The target is a bacterial DUF3782 domain-containing protein.

Target sequence: MVVNGKEAIAIEVKSKLSQDDVDEHLERLGKFKRLLPRYQSFNLLGAVAAMVIPGDVARYAYRKGLFVIAQSGEDLVILNDGKFKPQAW

Starting antibody Fv, numbered sequentially along each chain: VH: QVQLVESGPGLVQPSQSLSITCTVSGFSSPFLYSHWVRQSPGKGLEWLGVILVSGSTHYNAAFISRLSITKDNSKSQVFFKMNSLQPNDTAVYYCDRKHLIMEDLVYWGQGTLVTVSA VL: DVLMTQSPLSLPVSLGDQASISCRSSQTVQNGDGINFLEWYLQKPGQSPKLLIYKASNLAYGVPDRFSGSGSGTDFTLKISRVEAEDLGVYYCFQSLHNPNTFGGGTKLEIK

In silico complex, binder last:
């Protein structure tokens, strides 16, 4: 998790992303502030990252308000377009 | 090569509004959040506000009644508007773009000198 | 507002000297996890500020290792082990834990 004093981002990293991985991450995001009350005033953002992301799983994560990060060769690529609005938890 | 360009008027009449657009080119990331800072001889560096990755804004209370920060991620732009300018608002205005994850990735614009006539 | 007090206001040096700049905050800038939301910037004449140190002690990419940051809570120090000509300018500390975020008044590093 990375913080800038007002926002935090929790990133789930997998080799191949499944919908179950996305759902588990969403559940952890929903519990995060209860488990760490000192972050109550922060905007919590979520991301999923993987080397392999099936297109339907990427769209699912997008619709759930997660940043979606894939590998393209040696680089990381953010799949979200400019219309994406991240969910805050 | 990353470039951060600020655009806005140089001279402003008292009580008029200031609008500055901050555009990043050569780098695109939804993880950028943007502070606005001004610098004047009398007050040094003053933080004005921030628009976060989430789109949430936080303003310095001294400016909150006349300050608006918005963004358009599709254009990699952040917009700064301040109303009711007075001569003591004369300063260099900076856009400071920071990356939420790569914490040392910090870009400052060249600054826009705004002079409010007496 | 959290007041950021820097000392000295002016620091004349000879090239090759060690330099030390202090920043003290009126409230802690350390959060409950022990993270210090304290940055150091250098502004050279005619330029925008440039990040040197983030989270009190982490050197930004491309910043020479003669720079170091230390301290915690309310008391912070920036050190330059051997001042070079490119290090001259005004140094600012900045806290980002409290709203409003606040800068120190600056320390001018200049040649004797």
């Amino acid at each position: 998790m990375v913080v800038n004093g007002k926002e935090a981002i929790a990133i789930e990293v997998k080799s191949k992303l499944s919908q179950d991985d996305v759902d588990e991450h969403l559940e952890r995001l929903g519990k995060f502030k209860r488990l760490l009350p000192r972050y109550q005033s922060f905007n919590l953002l979520g991301a999923v990252a993987a080397m392999v992301i099936p297109g339907d799983v990427a769209r699912y994560a997008y619709r759930k308000g997660l940043f979606v990060i894939a590998q393209s060769g040696e680089d990381l690529v953010i799949l979200n377009d400019g219309k994406f609005k991240p969910q805050a938890w | 090569q990353v470039q951060l360009v600020e655009s806005g008027p140089g001279l402003v009449q008292p009580s008029q509004s200031l609008s500055i657009t901050c555009t990043v080119s050569g780098f695109s990331s939804p993880f950028l959040y943007s502070h606005w800072v001004r610098q004047s001889p009398g007050k040094g560096l003053e933080w004005l506000g921030v628009i976060l990755v989430s789109g949430s804004t936080h303003y310095n209370a001294a400016f909150i009644s006349r300050l608006s920060i918005t963004k358009d991620n599709s254009k990699s732009q952040v917009f700064f508007k301040m109303n009711s300018l007075q001569p003591n608002d004369t300063a260099v205005y900076y856009c400071d773009r920071k990356h939420l994850i790569m914490e040392d990735l910090v870009y400052w614009g060249q600054g826009t000198l705004v002079t409010v006539s007496a | 507002d959290v007041l950021m007090t820097q000392s000295p206001l002016s620091l004349p040096v000879s090239l090759g000297d060690q330099a030390s700049i202090s920043c003290r905050s009126s409230q802690t800038v350390q959060n409950g996890d022990g993270i210090n939301f304290l940055e150091w910037y250098l502004q050279k004449p005619g330029q925008s500020p440039k990040l040197l140190i983030y989270k009190a002690s982490n050197l930004a990419y491309g910043v020479p290792d003669r720079f170091s940051g230390s301290g915690s809570g309310t008391d912070f120090t920036l050190k330059i082990s051997r001042v070079e000509a490119e290090d001259l300018g005004v140094y600012y500390c900045f806290q980002s834990l409290h709203n409003p975020n606040t800068f120190g008044g600056g320390t001018k590093l200049e040649i004797k």

All structures here are computed, and whether a swap helps, harms or preserves binding is a prediction rather than a measurement.

Trial 1. How would heavy-chain L100M, in CDR-H3, change engagement with the target?

Result: Predicted engagement is about the same, and the starting design remains the current lead. Leucine rests against target N4 and I9. The longer, more flexible methionine also reaches target V2, E7 and A8, while heavy-chain S54 picks up target L45. The wider contact brings no clear benefit here.

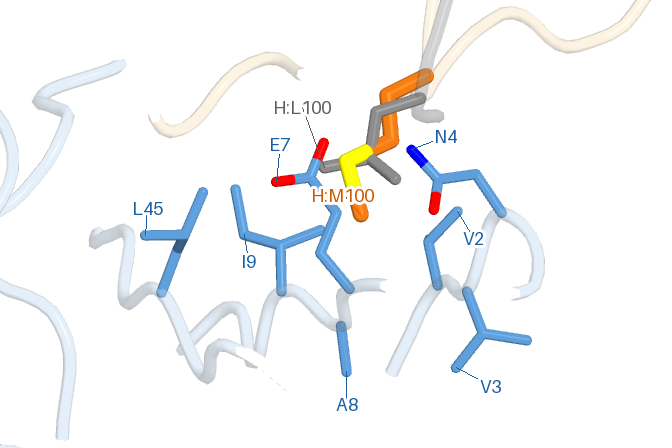
Heavy-chain L100M beside target V2, V3, N4, E7, A8, I9 and L45, with the old side chain gray, the new one orange and the target's residues blue. Each close-up shows one of several predicted models, with close polar atoms joined by dashes; the description keeps to bonds found in a majority of the models.

Trial 2. Can you say whether heavy-chain V53L, in CDR-H2, raises binding?

Result: It doesn't; it lowers predicted binding. Valine lies against target L45 and F67 while its backbone hydrogen-bonds to target E7. The leucine variant cannot be placed reliably on the target. A longer side chain may crowd this hydrophobic spot and pull the backbone out of register.

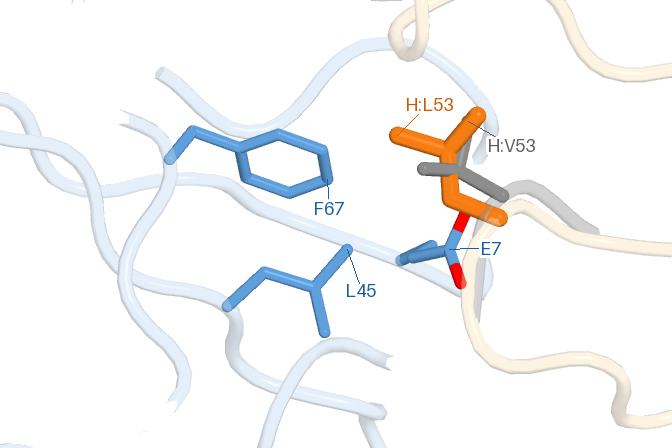
Heavy-chain V53L with target E7, L45 and F67.

Trial 3. Should I expect heavy-chain L52S and S56A, both in CDR-H2, to leave binding intact or change it?

Result: Expect a change for the worse. L52 lies along target K6 and E7, and S56 hydrogen-bonds to target N43. The swaps remove a nonpolar surface and a hydroxyl together, and no dependable complex emerges. This trial alone cannot apportion the loss.

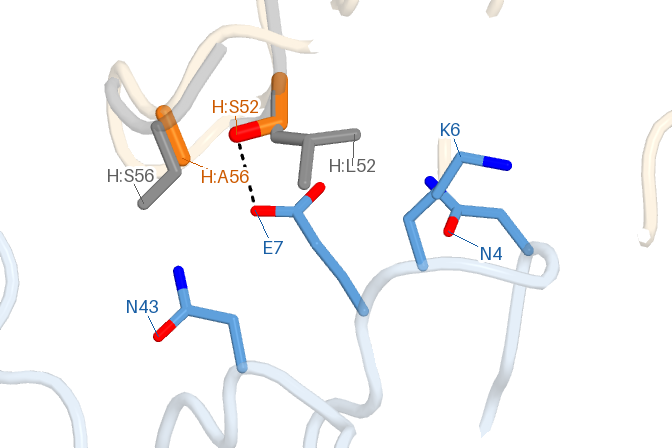
Heavy-chain L52S and S56A with target N4, K6, E7 and N43.

Trial 4. What would heavy-chain L100R do to engagement?

Result: It weakens predicted engagement. Leucine's contacts with target N4 and I9 give way to an uncertain binding arrangement. Arginine probably brings a bulky, charged tip to a place where nonpolar I9 needs covering.

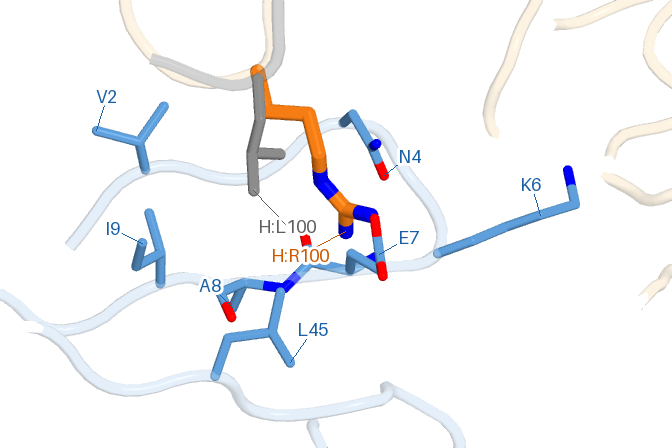
Heavy-chain L100R, laid onto the earlier design's pose, with target V2, N4, K6, E7, A8, I9 and L45.

Trial 5. Does light-chain I35T, in CDR-L1, raise binding?

Result: It doesn't; predicted binding is flat, and the swap is dropped. Isoleucine only grazes target V3, and threonine makes no lasting contact. Light-chain D33 loses its salt bridge to target R38, and heavy-chain S54 stops resting against target N43. Neither loss seems costly here.

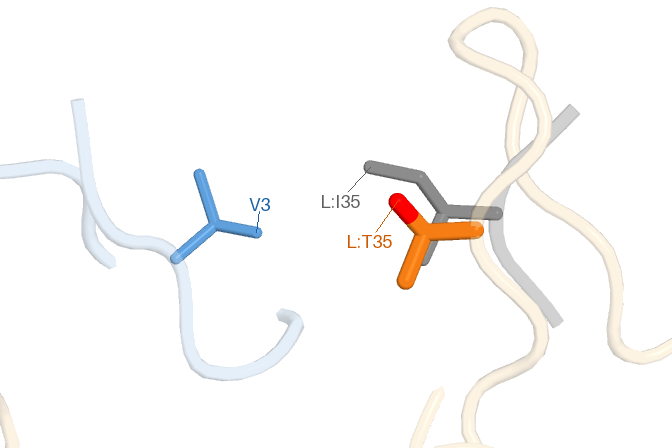
Light-chain I35T with target V3.

Trial 6. Should I expect light-chain N101L, in CDR-L3, to preserve binding or alter it?

Result: Expect it to stay intact, with no change of lead. Asparagine and leucine both merely brush target K6, so this position appears too peripheral for the added hydrophobicity to count. Heavy-chain framework residue S74 loses contact with target G82 at no evident cost.

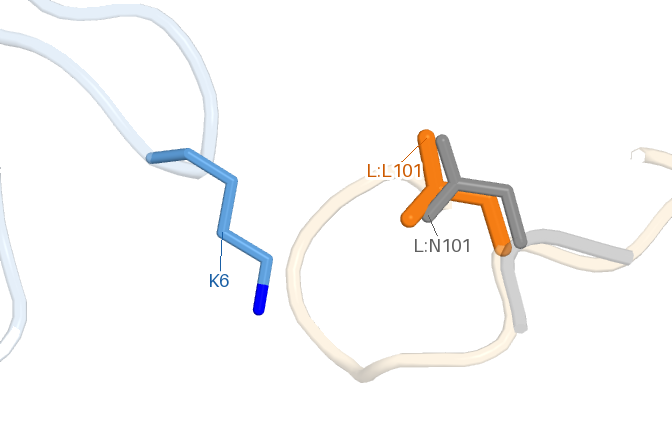
Light-chain N101L with target K6.

Trial 7. How would heavy-chain F31V, in CDR-H1, change engagement?

Result: It weakens engagement in the model. Phenylalanine covers a hydrophobic patch formed by target strand residues I9, F67, I69 and I78. With valine, the binder's placement becomes uncertain. Valine is nonpolar too, but it is short and branches next to the backbone, so it probably cannot reach the patch well.

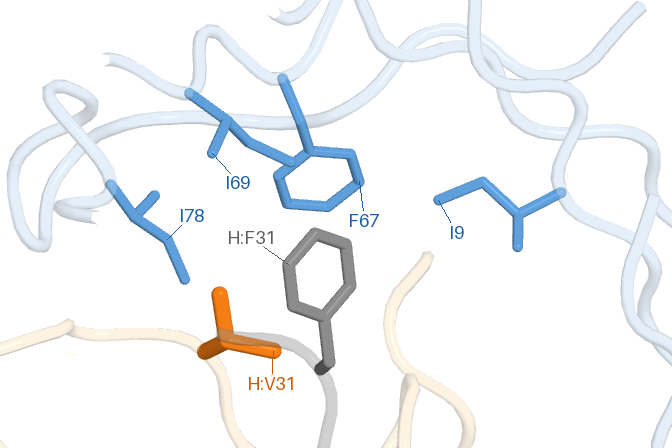
Heavy-chain F31V, laid onto the earlier design's pose, with target I9, F67, I69 and I78.

Trial 8. Can you say whether heavy-chain L100Y together with light-chain I35F raises binding?

Result: The pair doesn't; it lowers predicted binding. Aromatic rings replace a leucine that meets target N4 and I9 and an isoleucine that skims target V3. No reliable complex is found. Crowding is plausible, but either ring could be responsible.

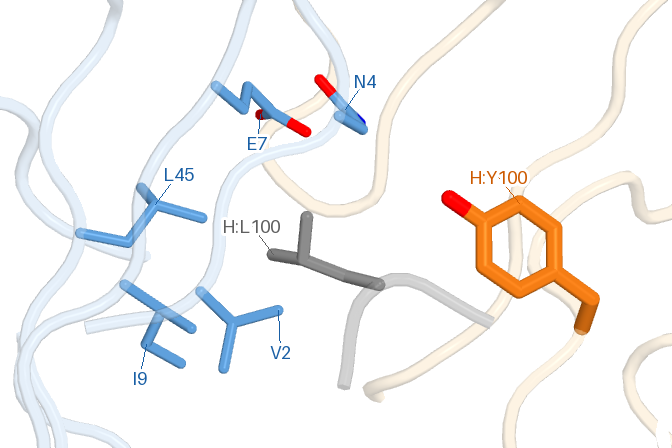
Heavy-chain L100Y, laid onto the earlier design's pose, with target V2, N4, E7, I9 and L45.

Trial 9. Should I expect light-chain N99D, in CDR-L3, to leave binding intact or change it?

Result: Expect a change for the better, and this design becomes the current lead. Asparagine has no persistent contact with the target, whereas aspartate forms a salt bridge with target K6. The side chains are nearly the same size, so the negative charge is the likely reason. Heavy-chain V53 and L100 also settle against target E7.

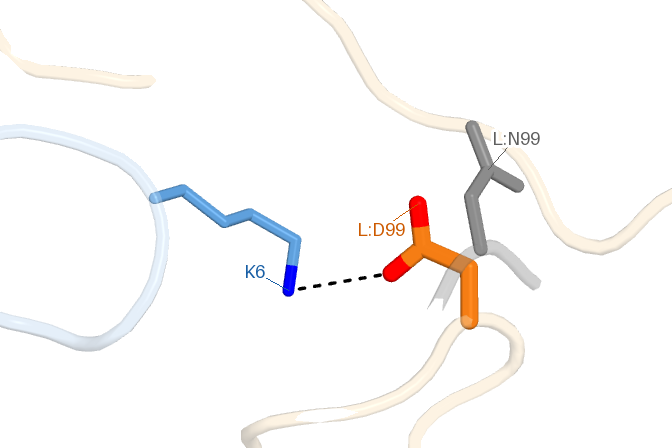
Light-chain N99D with target K6.

Trial 10. How would heavy-chain P30M and V53R change engagement?

Result: They sharply weaken predicted engagement. In the current lead, P30 in CDR-H1 sits against target F67 and I78, while V53 touches target L45 and holds target E7 through its backbone. The variant has no trustworthy placement. Arginine is a reasonable suspect, since even leucine fares poorly at heavy-chain 53, but the swaps are not separated.

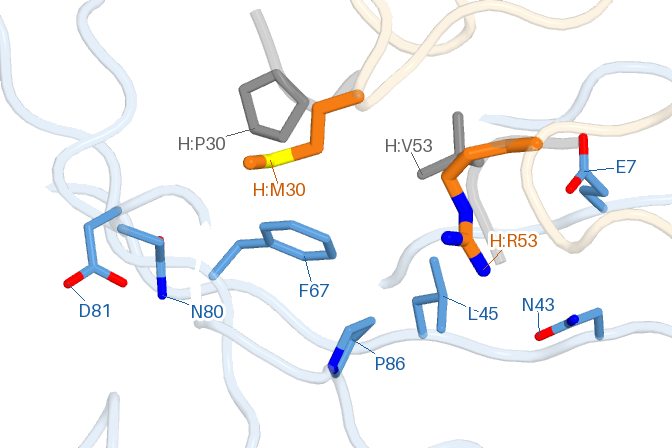
Heavy-chain V53R and P30M with target E7, N43, L45, F67, N80, D81 and P86.

Trial 11. Do heavy-chain L52R and L100D raise binding?

Result: They don't; predicted binding falls steeply. L52 lies along target K6 and E7, and L100 meets target N4, E7 and I9. The model cannot settle on a complex once both are charged. Arginine may repel target K6, and aspartate may repel target E7 while covering I9 poorly, though their separate effects are unknown.

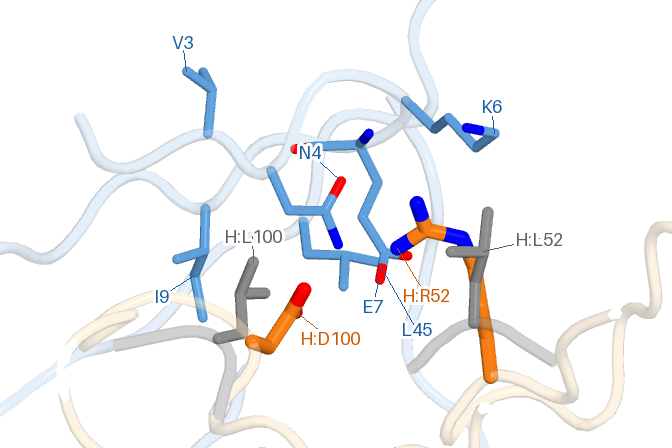
Heavy-chain L100D and L52R, laid onto the earlier design's pose, with target V3, N4, K6, E7, I9 and L45.

Trial 12. Should I expect heavy-chain P30V and L100M to preserve binding or alter it?

Result: Expect a large change for the better, and both swaps join the current lead. Valine keeps proline's contacts with target F67 and I78. Methionine retains target N4, E7 and I9 and adds V2, V3 and A8. Heavy-chain S54 gains target L45, and heavy-chain N73 gains target G82.

L100M alone makes little difference in trial 1, which hints that valine matters, perhaps by freeing the loop from proline's rigid backbone. That earlier design lacks light-chain D99, however, and the swaps may work together.

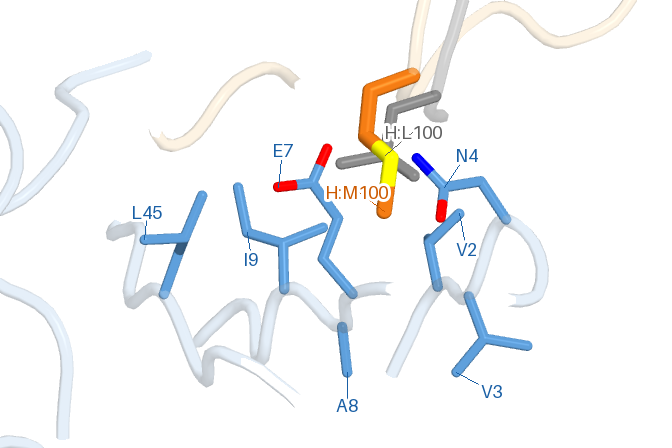
Heavy-chain L100M with target V2, V3, N4, E7, A8 and I9, as well as L45.

Trial 13. What would heavy-chain M100F do to engagement?

Result: It weakens predicted engagement, so methionine stays. Phenylalanine touches the same target residues, V2, V3, N4, E7, A8 and I9, so the contacts do not explain the drop. A rigid ring may fit this surface less comfortably than an aliphatic chain.

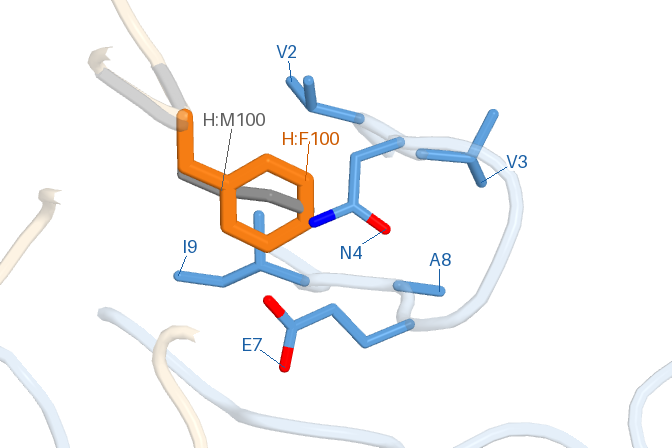
Heavy-chain M100F with target V2, V3, N4, E7, A8 and I9.

Trial 14. Can you say whether heavy-chain S56A alone raises binding?

Result: It doesn't; modelled binding is flat, and serine is kept. Alanine gives up the hydrogen bond to target N43 and makes only glancing contact. That bond appears dispensable, which points to L52S as the likelier cause of the loss in trial 3, although the background has since changed.

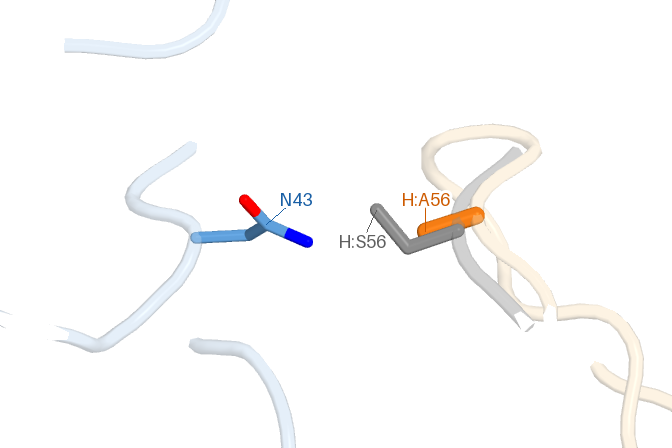
Heavy-chain S56A with target N43.

Trial 15. Should I expect heavy-chain F31L to leave binding intact or change it?

Result: Expect a change for the better, and leucine enters the current lead. It keeps target F67 and I78 but gives up phenylalanine's contacts with I9 and I69. Heavy-chain V53 also stops nestling against target E7. These losses do not explain a gain. Leucine may offer the reach that valine lacks while fitting more easily than a ring.

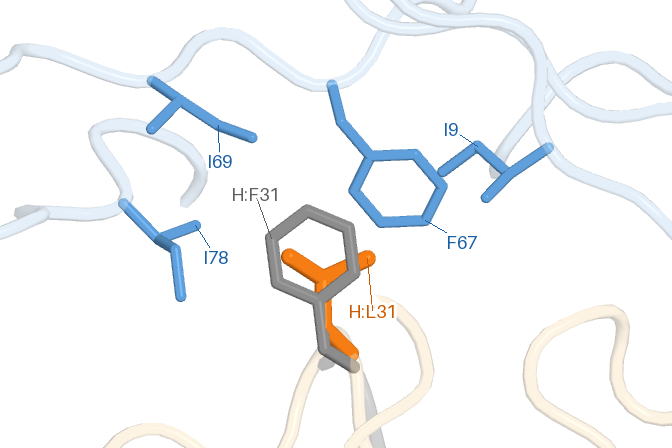
Heavy-chain F31L with target I9, F67, I69 and I78.

Trial 16. How would heavy-chain V30P with light-chain N101S change engagement?

Result: Predicted engagement is much weaker. Proline touches target F67 and I78 just as valine does, serine skims target K6 just as asparagine does, and heavy-chain S74 gains target G82. The contacts leave the drop unexplained. Given trial 12 and the tolerance of light-chain 101 for leucine, proline is the likelier cause, though it is not isolated.

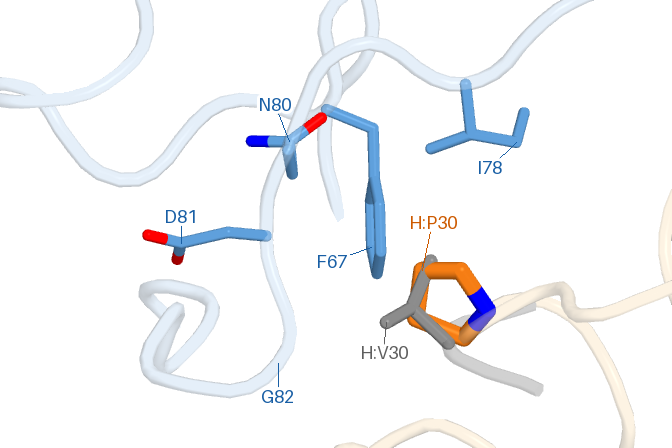
Heavy-chain V30P with target F67, I78, N80, D81 and G82.

Trial 17. Does heavy-chain M102L, in CDR-H3, raise binding?

Result: It doesn't; computed binding is about level, and methionine remains. Both side chains lean on target L76, which seems to accept either nonpolar partner. Light-chain D33 stops lying snugly against target R38 and Y39, with little apparent effect.

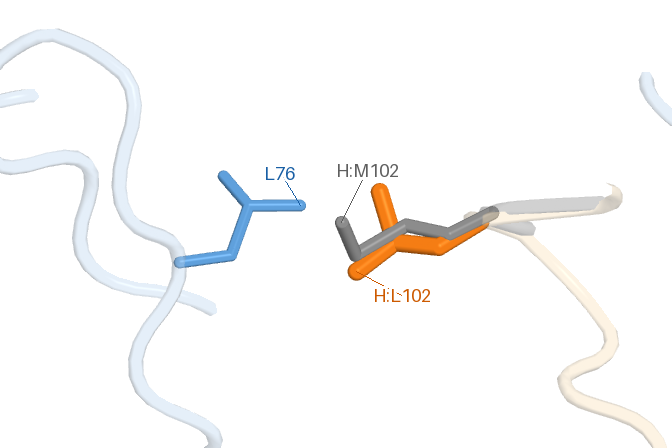
Heavy-chain M102L with target L76.

Trial 18. Should I expect light-chain D99R to preserve binding or alter it?

Result: Expect a large change for the worse, so aspartate stays. The salt bridge with target K6 disappears, and arginine hardly reaches that lysine. Heavy-chain V50 and L52 also lose target K6, and heavy-chain S54 no longer rests against target N43. Repulsion probably displaces the lysine, consistent with the predicted order at light-chain 99: negative, then neutral, then positive.

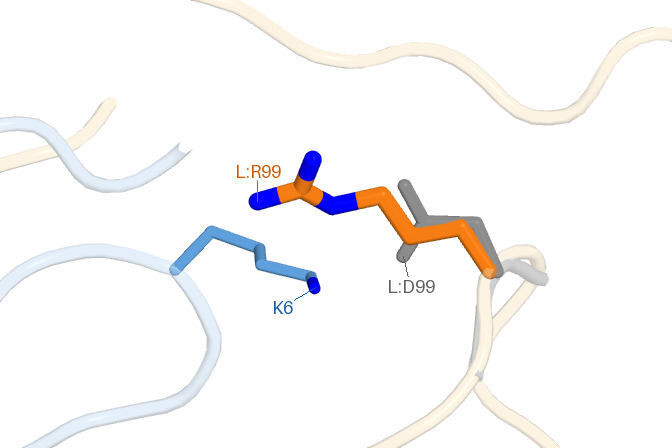
Light-chain D99R with target K6.

The best design overall comes from trial 15 and carries heavy-chain P30V, F31L and L100M with light-chain N99D. It ranks far above the start in predicted binding, and its interface is modelled with confidence.

Final sequence: VH: QVQLVESGPGLVQPSQSLSITCTVSGFSSVLLYSHWVRQSPGKGLEWLGVILVSGSTHYNAAFISRLSITKDNSKSQVFFKMNSLQPNDTAVYYCDRKHMIMEDLVYWGQGTLVTVSA VL: DVLMTQSPLSLPVSLGDQASISCRSSQTVQNGDGINFLEWYLQKPGQSPKLLIYKASNLAYGVPDRFSGSGSGTDFTLKISRVEAEDLGVYYCFQSLHDPNTFGGGTKLEIK

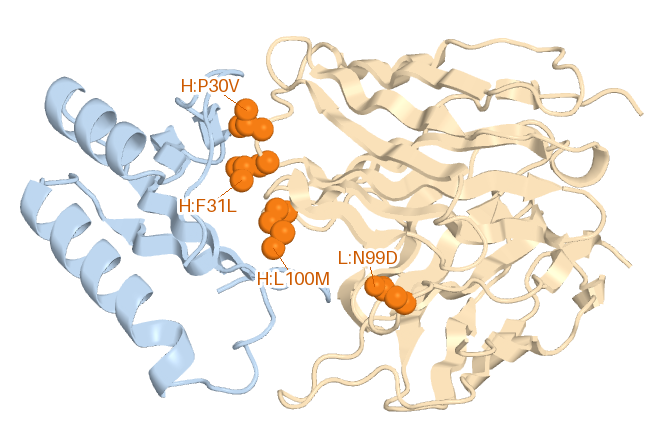
The whole final complex, with the target pale blue, the binder pale orange and the side chains that differ from the start as orange spheres.

Against this target, the predictions favor well-fitted aliphatic side chains on the hydrophobic strands and a negative charge beside K6. Target F67 and I78 are best served by leucine at heavy-chain 31 and, less certainly, valine at heavy-chain 30. Heavy-chain 53 suits a compact valine against target L45 and F67, with its backbone and that of heavy-chain S54 hydrogen-bonded to target E7. Heavy-chain 100 suits methionine or leucine over target N4 and I9, with methionine in the best design. Target K6 is best met by aspartate at light-chain 99, with leucine at heavy-chain 52 alongside.

The predictions disfavor arginine at light-chain 99, arginine or phenylalanine at heavy-chain 100, leucine at heavy-chain 53 and valine at heavy-chain 31. Paired swaps also cast doubt on proline at heavy-chain 30 and on replacing heavy-chain L52. The single swaps tried at heavy-chain 56 and 102 and light-chain 35 and 101 matter little. Throughout, shape and charge are better guides to predicted binding than how many target residues a side chain touches.